User: The target is a DUF1990 domain-containing protein from Corynebacterium: MKTSPLSYPESLHGTSEDLLIGNAKASKGWQITDRKLVLGYGEECFQNAVQQLFSWEAHQHAGITVTESDSIVELKFWSIRSYCRVLKSHQGSRRAILIYGTLEKHVERGEEAFEITMADNDQVTAHIVAFSKPAKWWAKLANPVVRLVQLRITDKYLEGLKP
The starting binder is an antibody Fv: VH: QVQLVQSGAEVKKPGASVKVSCKAFGYTFTGYNIHWVRQAPGQGLEWVGWINGYSGKTNYAQKFQGRVTMTRDTSISTAYMELSRLRSDDTAVYYCAREDGYTVPLPIWGQGTMVTVSS VL: DIQMTQSPSSVSASVGDRVTIACRASESIFKSLNWYQQRPGKAPQLLIYAASTLHSGVPSRFSGSGSGTDFTLTINSLQPEDFATYYCQQSVMIRRTFGGGTKLEIK

This is the structural model for those sequences.
């Protein structure tokens, strides 16, 4: 009832944050997405980005419909549904982070981390790191196309975090 | 020099409300969250919630939903916690604490405010 | 909410001893665990965050380890000022929770 098992190895659970902070290296055989964007400066920029991320409006900007119940989220992109569990949800005053991992083996399996930071000089940066692997046999065959769509979606998330 | 100074001890009757203040010094108040943590006599620490200094956005522990209200006044760099419908088991020291805002939770704590609820 | 369980509830030790305190989470909190020290009559003080990172000014005799659900605070070569109560806290979710505490007493 409370939690379904994540669809990727337990040794990798939560490791997307280690990749974000530069404290670890990607596991062999996993695709890595790592994108940064400077969003602007100051508290208003930071709070807007946090609001867009945690309200799922950045996801909606990327064409993803989100339905959330407790720590479980349904991410719908066109006709494709992915069920994820929120692993970390932290809203600090100069850093916010959202991490979720896949529960089902749809097109992809893996983990995605979204970080908003405001540096000492008040520069606000969005940083998105994900590791993923095709879960379906046909996704393995169509992987170059699926990968381009993933990267486009990631860029759309970043656009949706801009003021 | 970063410092949190809390209001003085309070004695209240059951059913009343209490409002504890936490004044911040030595940093830009609006840049940080202020957390509230309480400790009943002889007991452990219990997280009550936090408030963002800039936006005033709050998050409360489930246990306190509906009874706690956190506010702040940015003009005097002060956070407040108000707890209503007090019970004898609300007797505790109430601490405010500031998170560092990045990865270091709660490095700065106020001195604590004793709230006693007795009939 | 995520339950945090500390053990033991108290431990007696002598200056110079090595002490280990355990903290268990009801579900994975990965490395989002913090340790606090509270001396009698004082506010808590941060010791360790992110499971194993020492806060600024904390003596190197303190160390933290663990990930997932099982975590450990270790104090090597106890000093007189280390006799206090120690709390773990998860910060993986917006709503924080503390462990019940472990009181470290002089033998």
């Amino acid at each position: 009832m409370k939690t379904s098992p994540l669809s990727y190895p337990e040794s990798l659970h939560g490791t997307s944050e280690d990749l974000l902070i530069g404290n670890a290296k990607a596991s062999k055989g996993w695709q890595i997405t790592d994108r940064k964007l400077v969003l602007g400066y100051g508290e208003e920029c930071f709070q807007n980005a946090v609001q867009q991320l945690f309200s799922w409006e950045a996801h909606q900007h990327a064409g993803i419909t989100v339905t959330e119940s407790d720590s479980i989220v349904e991410l719908k992109f066109w006709s494709i549904r992915s069920y994820c569990r929120v692993l970390k949800s932290h809203q600090g005053s100069r850093r916010a982070i959202l991490i979720y991992g896949t529960l089902e083996k749809h097109v992809e399996r893996g983990e995605e981390a979204f970080e908003i930071t405001m540096a000492d000089n008040d520069q606000v940066t969005a940083h998105i790191v994900a590791f993923s692997k095709p879960a379906k046999w046909w996704a393995k065959l169509a992987n170059p196309v699926v990968r381009l769509v993933q990267l486009r979606i990631t860029d759309k998330y970043l656009e949706g975090l801009k003021p | 020099q970063v410092q949190l100074v809390q209001s003085g001890a309070e004695v209240k009757k059951p059913g009343a409300s209490v409002k504890v203040s936490c004044k911040a010094f030595g940093y830009t108040f609006t840049g940080y969250n202020i957390h509230w943590v309480r400790q009943a006599p002889g007991q452990g620490l219990e997280w009550v919630g936090w408030i963002n200094g800039y936006s005033g956005k709050t998050n409360y522990a489930q246990k306190f939903q509906g009874r706690v209200t956190m506010t702040r006044d940015t003009s005097i760099s002060t956070a407040y916690m108000e707890l209503s419908r007090l019970r004898s088991d609300d007797t505790a020291v109430y601490y405010c604490a500031r998170e560092d805002g990045y990865t270091v939770p709660l490095p700065i704590w106020g001195q604590g405010t004793m709230v006693t609820v007795s009939s | 909410d995520i339950q945090m369980t500390q053990s033991p509830s108290s431990v007696s030790a002598s200056v110079g001893d090595r002490v280990t305190i355990a903290c268990r989470a009801s579900e994975s909190i990965f490395k989002s665990l913090n340790w606090y020290q509270q001396r009698p009559g004082k506010a808590p003080q941060l010791l360790i965050y992110a499971a194993s990172t020492l806060h600024s000014g904390v003596p190197s005799r303190f160390s933290g380890s663990g990930s997932g659900t099982d975590f450990t605070l270790t104090i090597n070569s106890l000093q007189p000022e280390d006799f206090a109560t120690y709390y773990c806290q998860q910060s993986v979710m917006i709503r924080r929770t503390f462990g019940g505490g472990t009181k470290l007493e002089i033998k």
Where do they meet?

Model: Mainly along target Val86 to Arg95, a strand running into a loop. Light-chain CDR3 pairs with the strand, heavy-chain CDR1 and CDR3 meet the loop, and heavy-chain Tyr54 rests on a nearby helix. Numbering is sequential along each chain. All structures and binding effects here are predictions, not experimental findings.

User: With the start as the reference, classify the effect on binding of heavy-chain Tyr54Trp, Gly101Lys and Tyr102Asn with light-chain Val92Trp.

Model: Sharply decreased, by prediction. The original residues touch the target's helix, its loop and strand around Arg94 and Arg95, and its Lys88. The variant cannot be placed reliably, and no single substitution can be blamed.

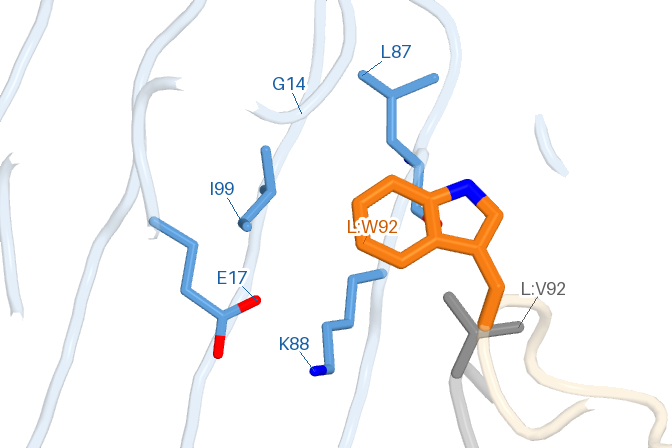
Light-chain Val92Trp near target Leu87 and Lys88, with the old side chain gray, the new one orange and target residues blue. Only one of the repeated predictions is pictured each time, with dashes for its possible hydrogen bonds; only those that persist from model to model count as bonds in the text.

User: Say what heavy-chain Asn33Arg does to the interaction.

Model: It is predicted to loosen it greatly. The asparagine hydrogen-bonds to the target's Gln91 backbone and lies against its Ser93. No dependable complex emerges with arginine, which is probably too long for this close fit.

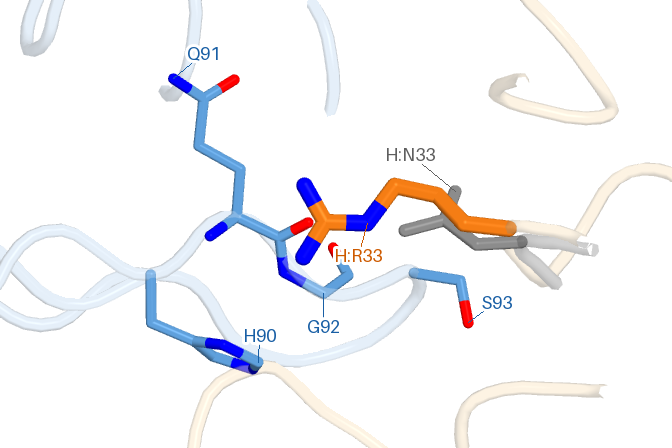
Heavy-chain Asn33Arg laid onto the reference pose, beside target Gln91 and Ser93.

User: Would heavy-chain Gly31Trp bind any differently from the reference?

Model: Yes, far more weakly in the model, with no trustworthy pose. This CDR1 glycine grazes target Glu43, Ser93 and Arg94, so there may be no room for an indole.

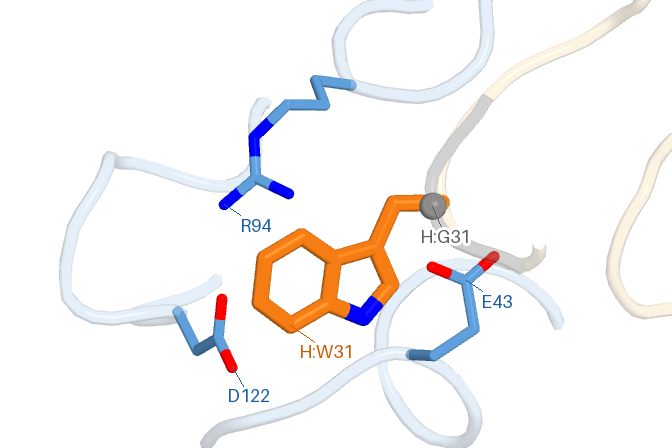
Heavy-chain Gly31Trp laid onto the reference pose, near target Glu43 and Arg94.

User: Is the heavy-chain Trp50Thr variant worse at binding?

Model: Yes, it is predicted to be much worse, and its placement is uncertain. The CDR2 tryptophan lies against target Gln91, offering a broad surface that threonine presumably cannot replace.

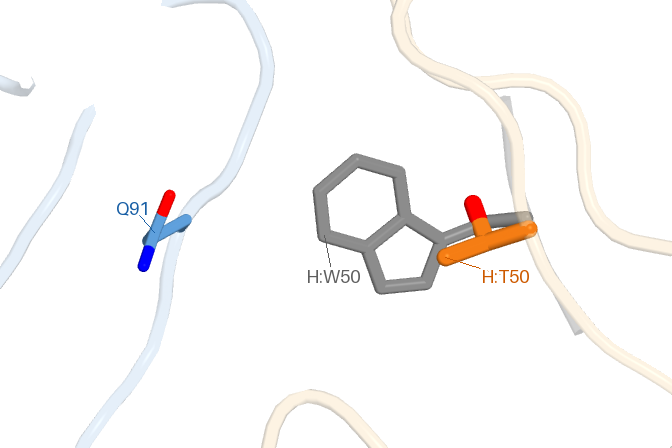
Heavy-chain Trp50Thr laid onto the reference pose, beside target Gln91.

User: Classify the effect of heavy-chain Asn33Gly and Gly101Ser with light-chain Met93Arg and Ile94Gln.

Model: Predicted binding is greatly decreased. In the reference, the heavy-chain pair hydrogen-bonds around the target loop and the light-chain pair lines the strand. Without a credible new structure, the cause stays unresolved.

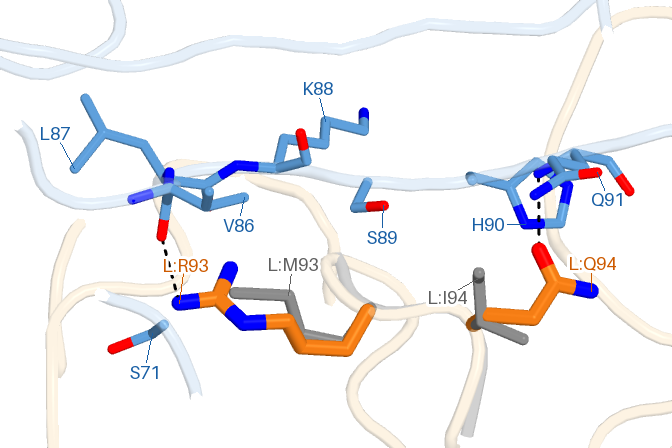
Light-chain Met93Arg and Ile94Gln along target Val86 to Gln91.

User: What does light-chain Val92Asn do to the interaction?

Model: It tightens the modelled interaction, and this variant becomes the reference. Like valine, asparagine touches target Lys88 and pairs backbones with target Ser89, but it adds a hydrogen bond to the target's Leu87 backbone. That plausibly outweighs the bonds lost from heavy-chain Lys57 to target Gln91 and from heavy-chain Gly101 to target Arg95.

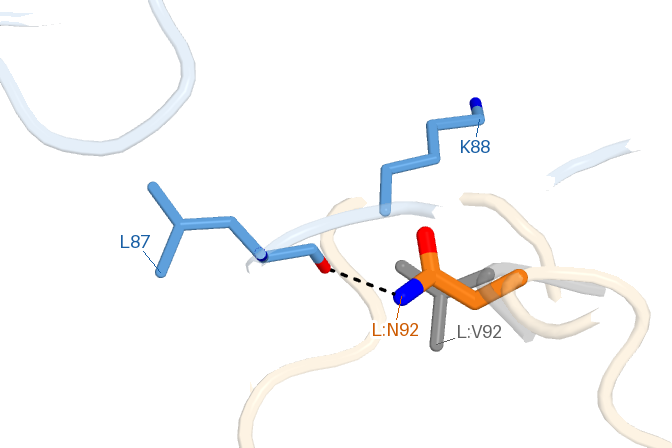
Light-chain Val92Asn beside target Leu87 and Lys88.

User: Would light-chain Glu27Asp bind any differently?

Model: No, essentially no differently by prediction. Neither acid makes lasting contact with the target from this CDR1 position, and the reference keeps glutamate.

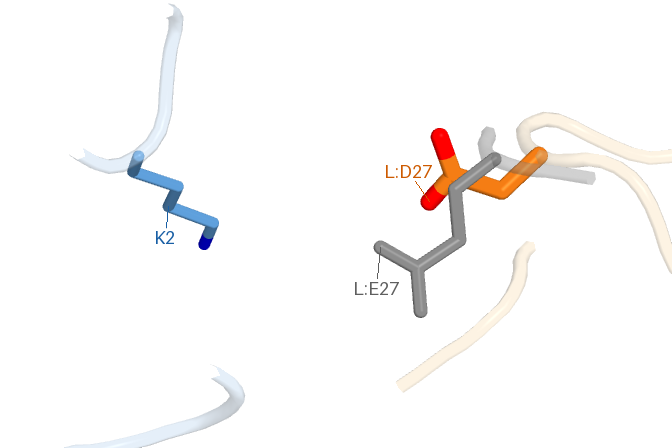
Light-chain Glu27Asp with target Lys2.

User: Is the light-chain Met93Asn variant worse than the reference?

Model: Yes, its computed binding is far worse. Methionine lies across target Val86, Lys88 and Ser89. The shorter, polar asparagine likely loses that packing, though its pose is too uncertain to tell.

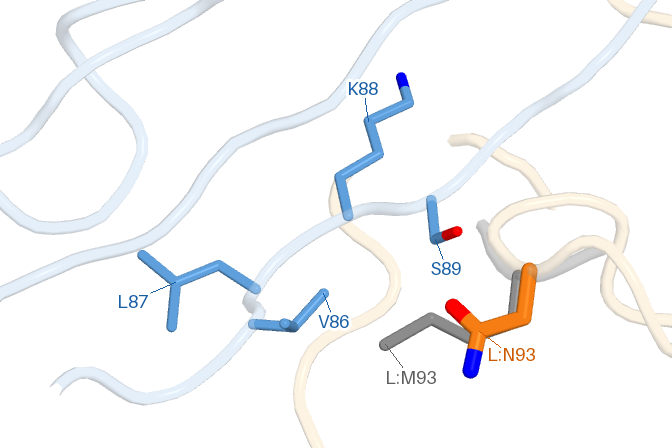
Light-chain Met93Asn beside target Val86 to Ser89.

User: Classify the effect of heavy-chain Thr30His and Asn52Ser with light-chain Glu27Tyr and Ser91Tyr.

Model: Decreased, in the prediction. Both heavy-chain positions still only skim the target helix, and light-chain 27 remains unengaged. Light-chain Tyr91 gains packing and a backbone hydrogen bond with target His90, while heavy-chain Gly101 loses its bond to target Ser93. These contacts do not single out a cause.

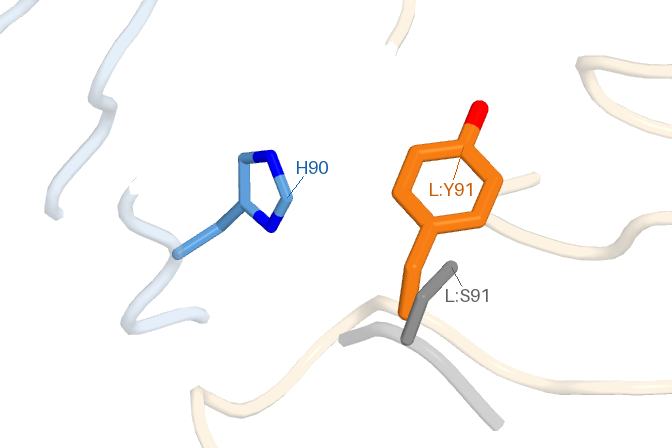
Light-chain Ser91Tyr beside target His90.

User: Say what heavy-chain Gly31Asp, Tyr32Lys and Thr103Arg with light-chain Ser91Ala do to the interaction.

Model: They are expected to loosen it severely, leaving no well-defined complex. The original residues only brush target Ser93 or His90, so lost contacts explain little. The added charges may be poorly tolerated.

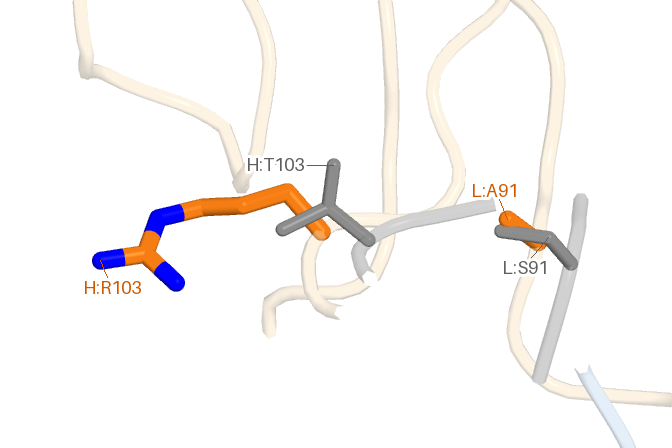
Heavy-chain Thr103Arg and light-chain Ser91Ala, with no target residue close enough to draw.

User: Would heavy-chain Gly101Leu and Tyr102Gly with light-chain Ser91Lys and Ile94Leu change binding?

Model: Yes, predicted binding is much weaker. In the reference, heavy-chain Gly101 bonds to target Ser93, heavy-chain Tyr102 leans on target Arg95, and light-chain Ile94 touches target Phe54, Ser89 and Gln91. The variant has no reliable pose to show which contacts survive.

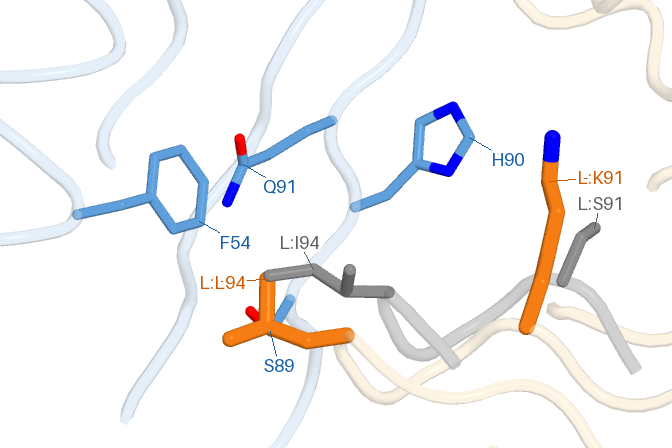
Light-chain Ile94Leu and Ser91Lys near target Phe54 and Ser89 to Gln91.

User: Is the heavy-chain Gly101Pro variant worse at binding?

Model: No, it is predicted to be far better, and becomes the reference. Proline keeps glycine's backbone bond to target Ser93, adds others to target Arg94 and Arg95, and nestles against the target loop. Its ring may hold CDR3 in a shape suited to this pairing. Heavy-chain Tyr102 also trades packing on target Arg95 for a hydrogen bond to target Asp120, and light-chain Ile94 loses its packing against target Ser89.

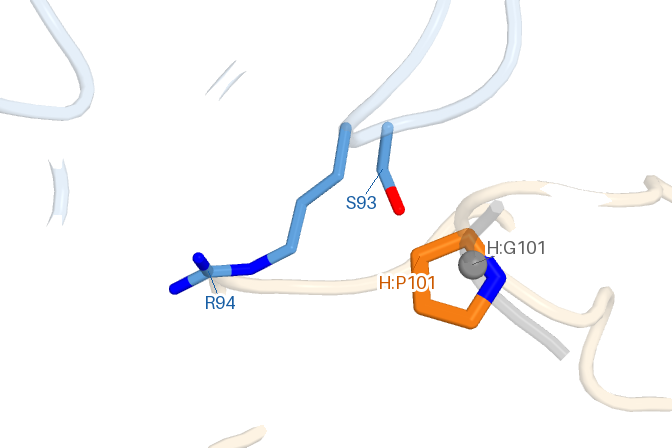
Heavy-chain Gly101Pro beside target Ser93 and Arg94.

User: Classify the effect of heavy-chain Tyr102His.

Model: Modelled binding is decreased. Either ring rests on target Arg94, but histidine loses the hydrogen bonds to the target's Met118 backbone and Asp120, probably because it lacks the reach of tyrosine's hydroxyl.

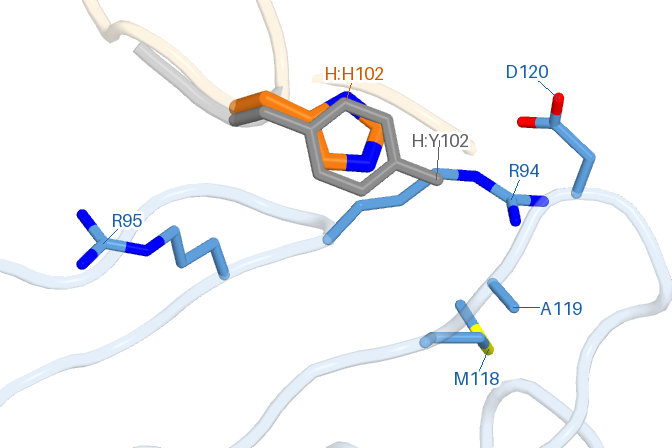
Heavy-chain Tyr102His near target Arg94, Met118 and Asp120.

User: What does heavy-chain Val104Phe do to the interaction?

Model: Nothing notable; the predicted interaction holds and the reference stays. Valine touches target His90, while phenylalanine also reaches target Gly92 and Arg95. Nearby hydrogen bonds form to target His90 and Arg95, but heavy-chain Pro101 loses its bond to target Ser93, so the changes may cancel.

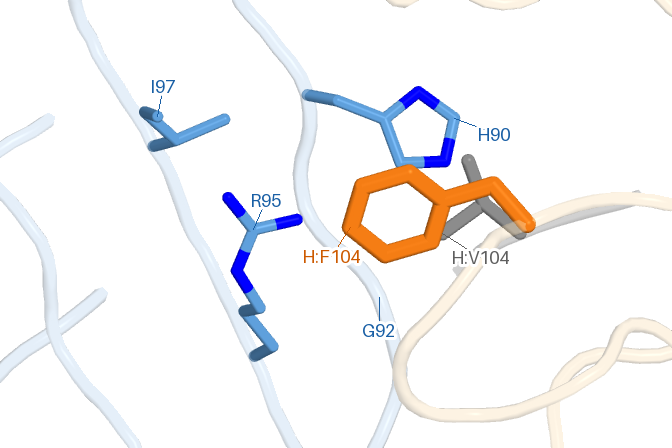
Heavy-chain Val104Phe near target His90, Gly92 and Arg95.

User: Would heavy-chain Tyr32Leu bind any differently?

Model: Yes, more weakly by prediction. Both side chains merely graze target Ser93, which loses a hydrogen bond from heavy-chain Gly31 and gains others from heavy-chain Asn33 and Glu99. The contacts do not readily explain the drop.

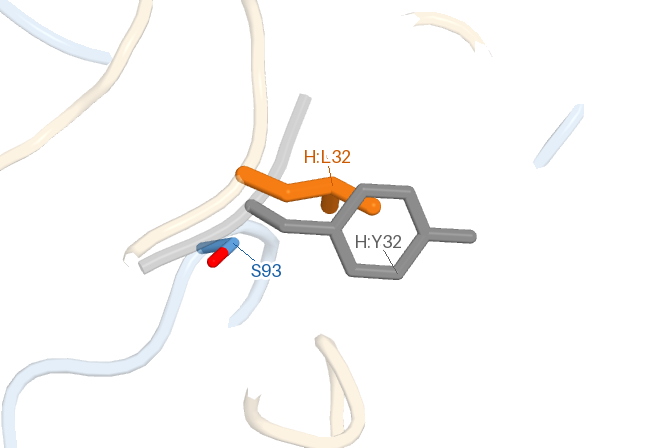
Heavy-chain Tyr32Leu beside target Ser93.

User: Is the variant with light-chain Phe30Tyr, Ser91Asp, Asn92Val and Met93Arg worse?

Model: Yes, it is computed to bind far worse. In the light chain, Tyr30 largely gives up phenylalanine's packing against target His13, Gly14 and Leu87, and Asp91 stays marginal. Val92 loses hydrogen bonds to target Leu87 and Lys88, while Arg93 exchanges packing for bonds to the target backbone. Other bonds to target Lys88 and Asp120 also disappear. Restoring valine probably contributes, since asparagine alone outperforms it.

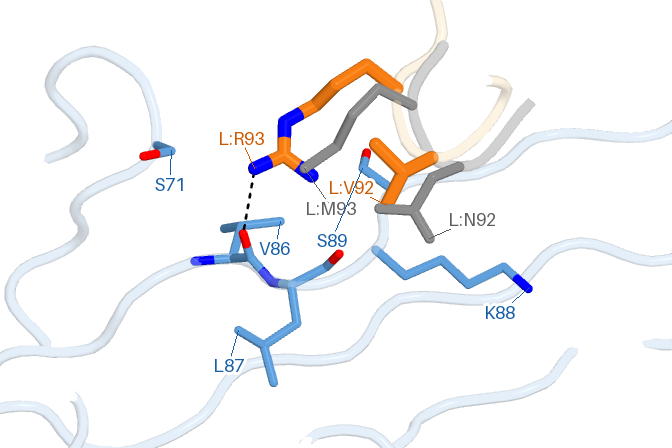
Light-chain Met93Arg and Asn92Val along target Val86 to Ser89.

User: Classify the effect of heavy-chain Lys57Asn and Val104Phe with light-chain Met93Arg and Ile94Asn.

Model: Predicted binding is increased, making this the reference. Light-chain Arg93 covers less of the strand than methionine but hydrogen-bonds to the target's Val86 backbone. Light-chain Asn94 keeps the pairing with target Ser89 and replaces isoleucine's packing with hydrogen bonds to target His90 and the Gln91 backbone.

Heavy-chain Phe104 spreads over target His90, Gly92 and Arg95, and heavy-chain Trp50 and Glu99 gain contact with that histidine. Heavy-chain positions 57, 101 and 102 lose bonds to target Gln91, Ser93 and Asp120, respectively. Polar contacts along the strand may drive the gain, but no substitution can be credited alone.

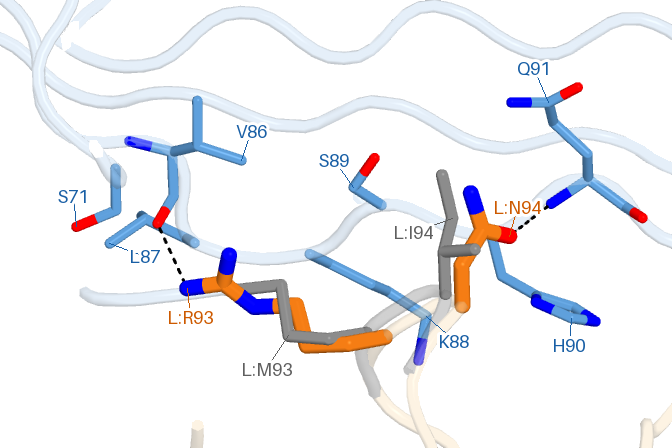
Light-chain Met93Arg and Ile94Asn along target Val86 to Gln91.

User: Which design is best overall?

Model: The current reference, predicted to bind far better than the start: VH: QVQLVQSGAEVKKPGASVKVSCKAFGYTFTGYNIHWVRQAPGQGLEWVGWINGYSGNTNYAQKFQGRVTMTRDTSISTAYMELSRLRSDDTAVYYCAREDPYTFPLPIWGQGTMVTVSS VL: DIQMTQSPSSVSASVGDRVTIACRASESIFKSLNWYQQRPGKAPQLLIYAASTLHSGVPSRFSGSGSGTDFTLTINSLQPEDFATYYCQQSNRNRRTFGGGTKLEIK
It carries heavy-chain Lys57Asn, Gly101Pro and Val104Phe, and light-chain Val92Asn, Met93Arg and Ile94Asn.

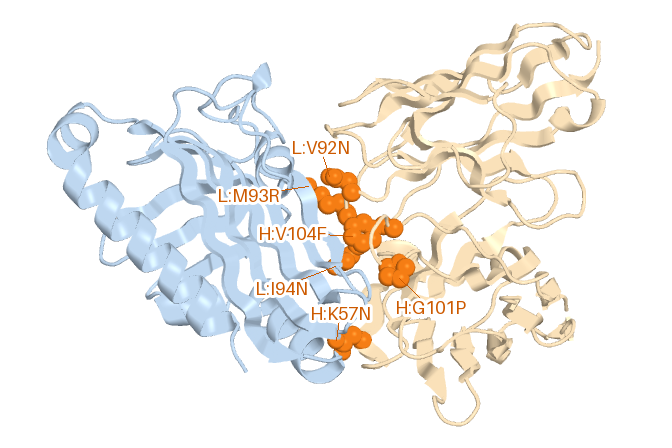
The whole final complex, with the target pale blue, the binder pale orange and side chains that differ from the start as orange spheres.

User: What does this target want from a binder?

Model: The predictions favor hydrogen bonds to its backbone from Val86 to Arg95, surrounded by aromatic packing. The clearest preferences are proline at heavy-chain 101 and asparagine at light-chain 92. Light-chain 93 seems to need a long side chain, although arginine there, like asparagine at 94, appears in an improvement only in one combination. The favored aromatics are heavy-chain Trp50 against target Gln91, heavy-chain Tyr102 against target Arg94 and, less certainly, light-chain Phe30.

The predictions argue against bulky residues at heavy-chain 31 and 33, smaller ones at heavy-chain 32, 50 and 102, and asparagine at light-chain 93. Every variant altering light-chain Ser91 also fares worse, though always alongside other substitutions.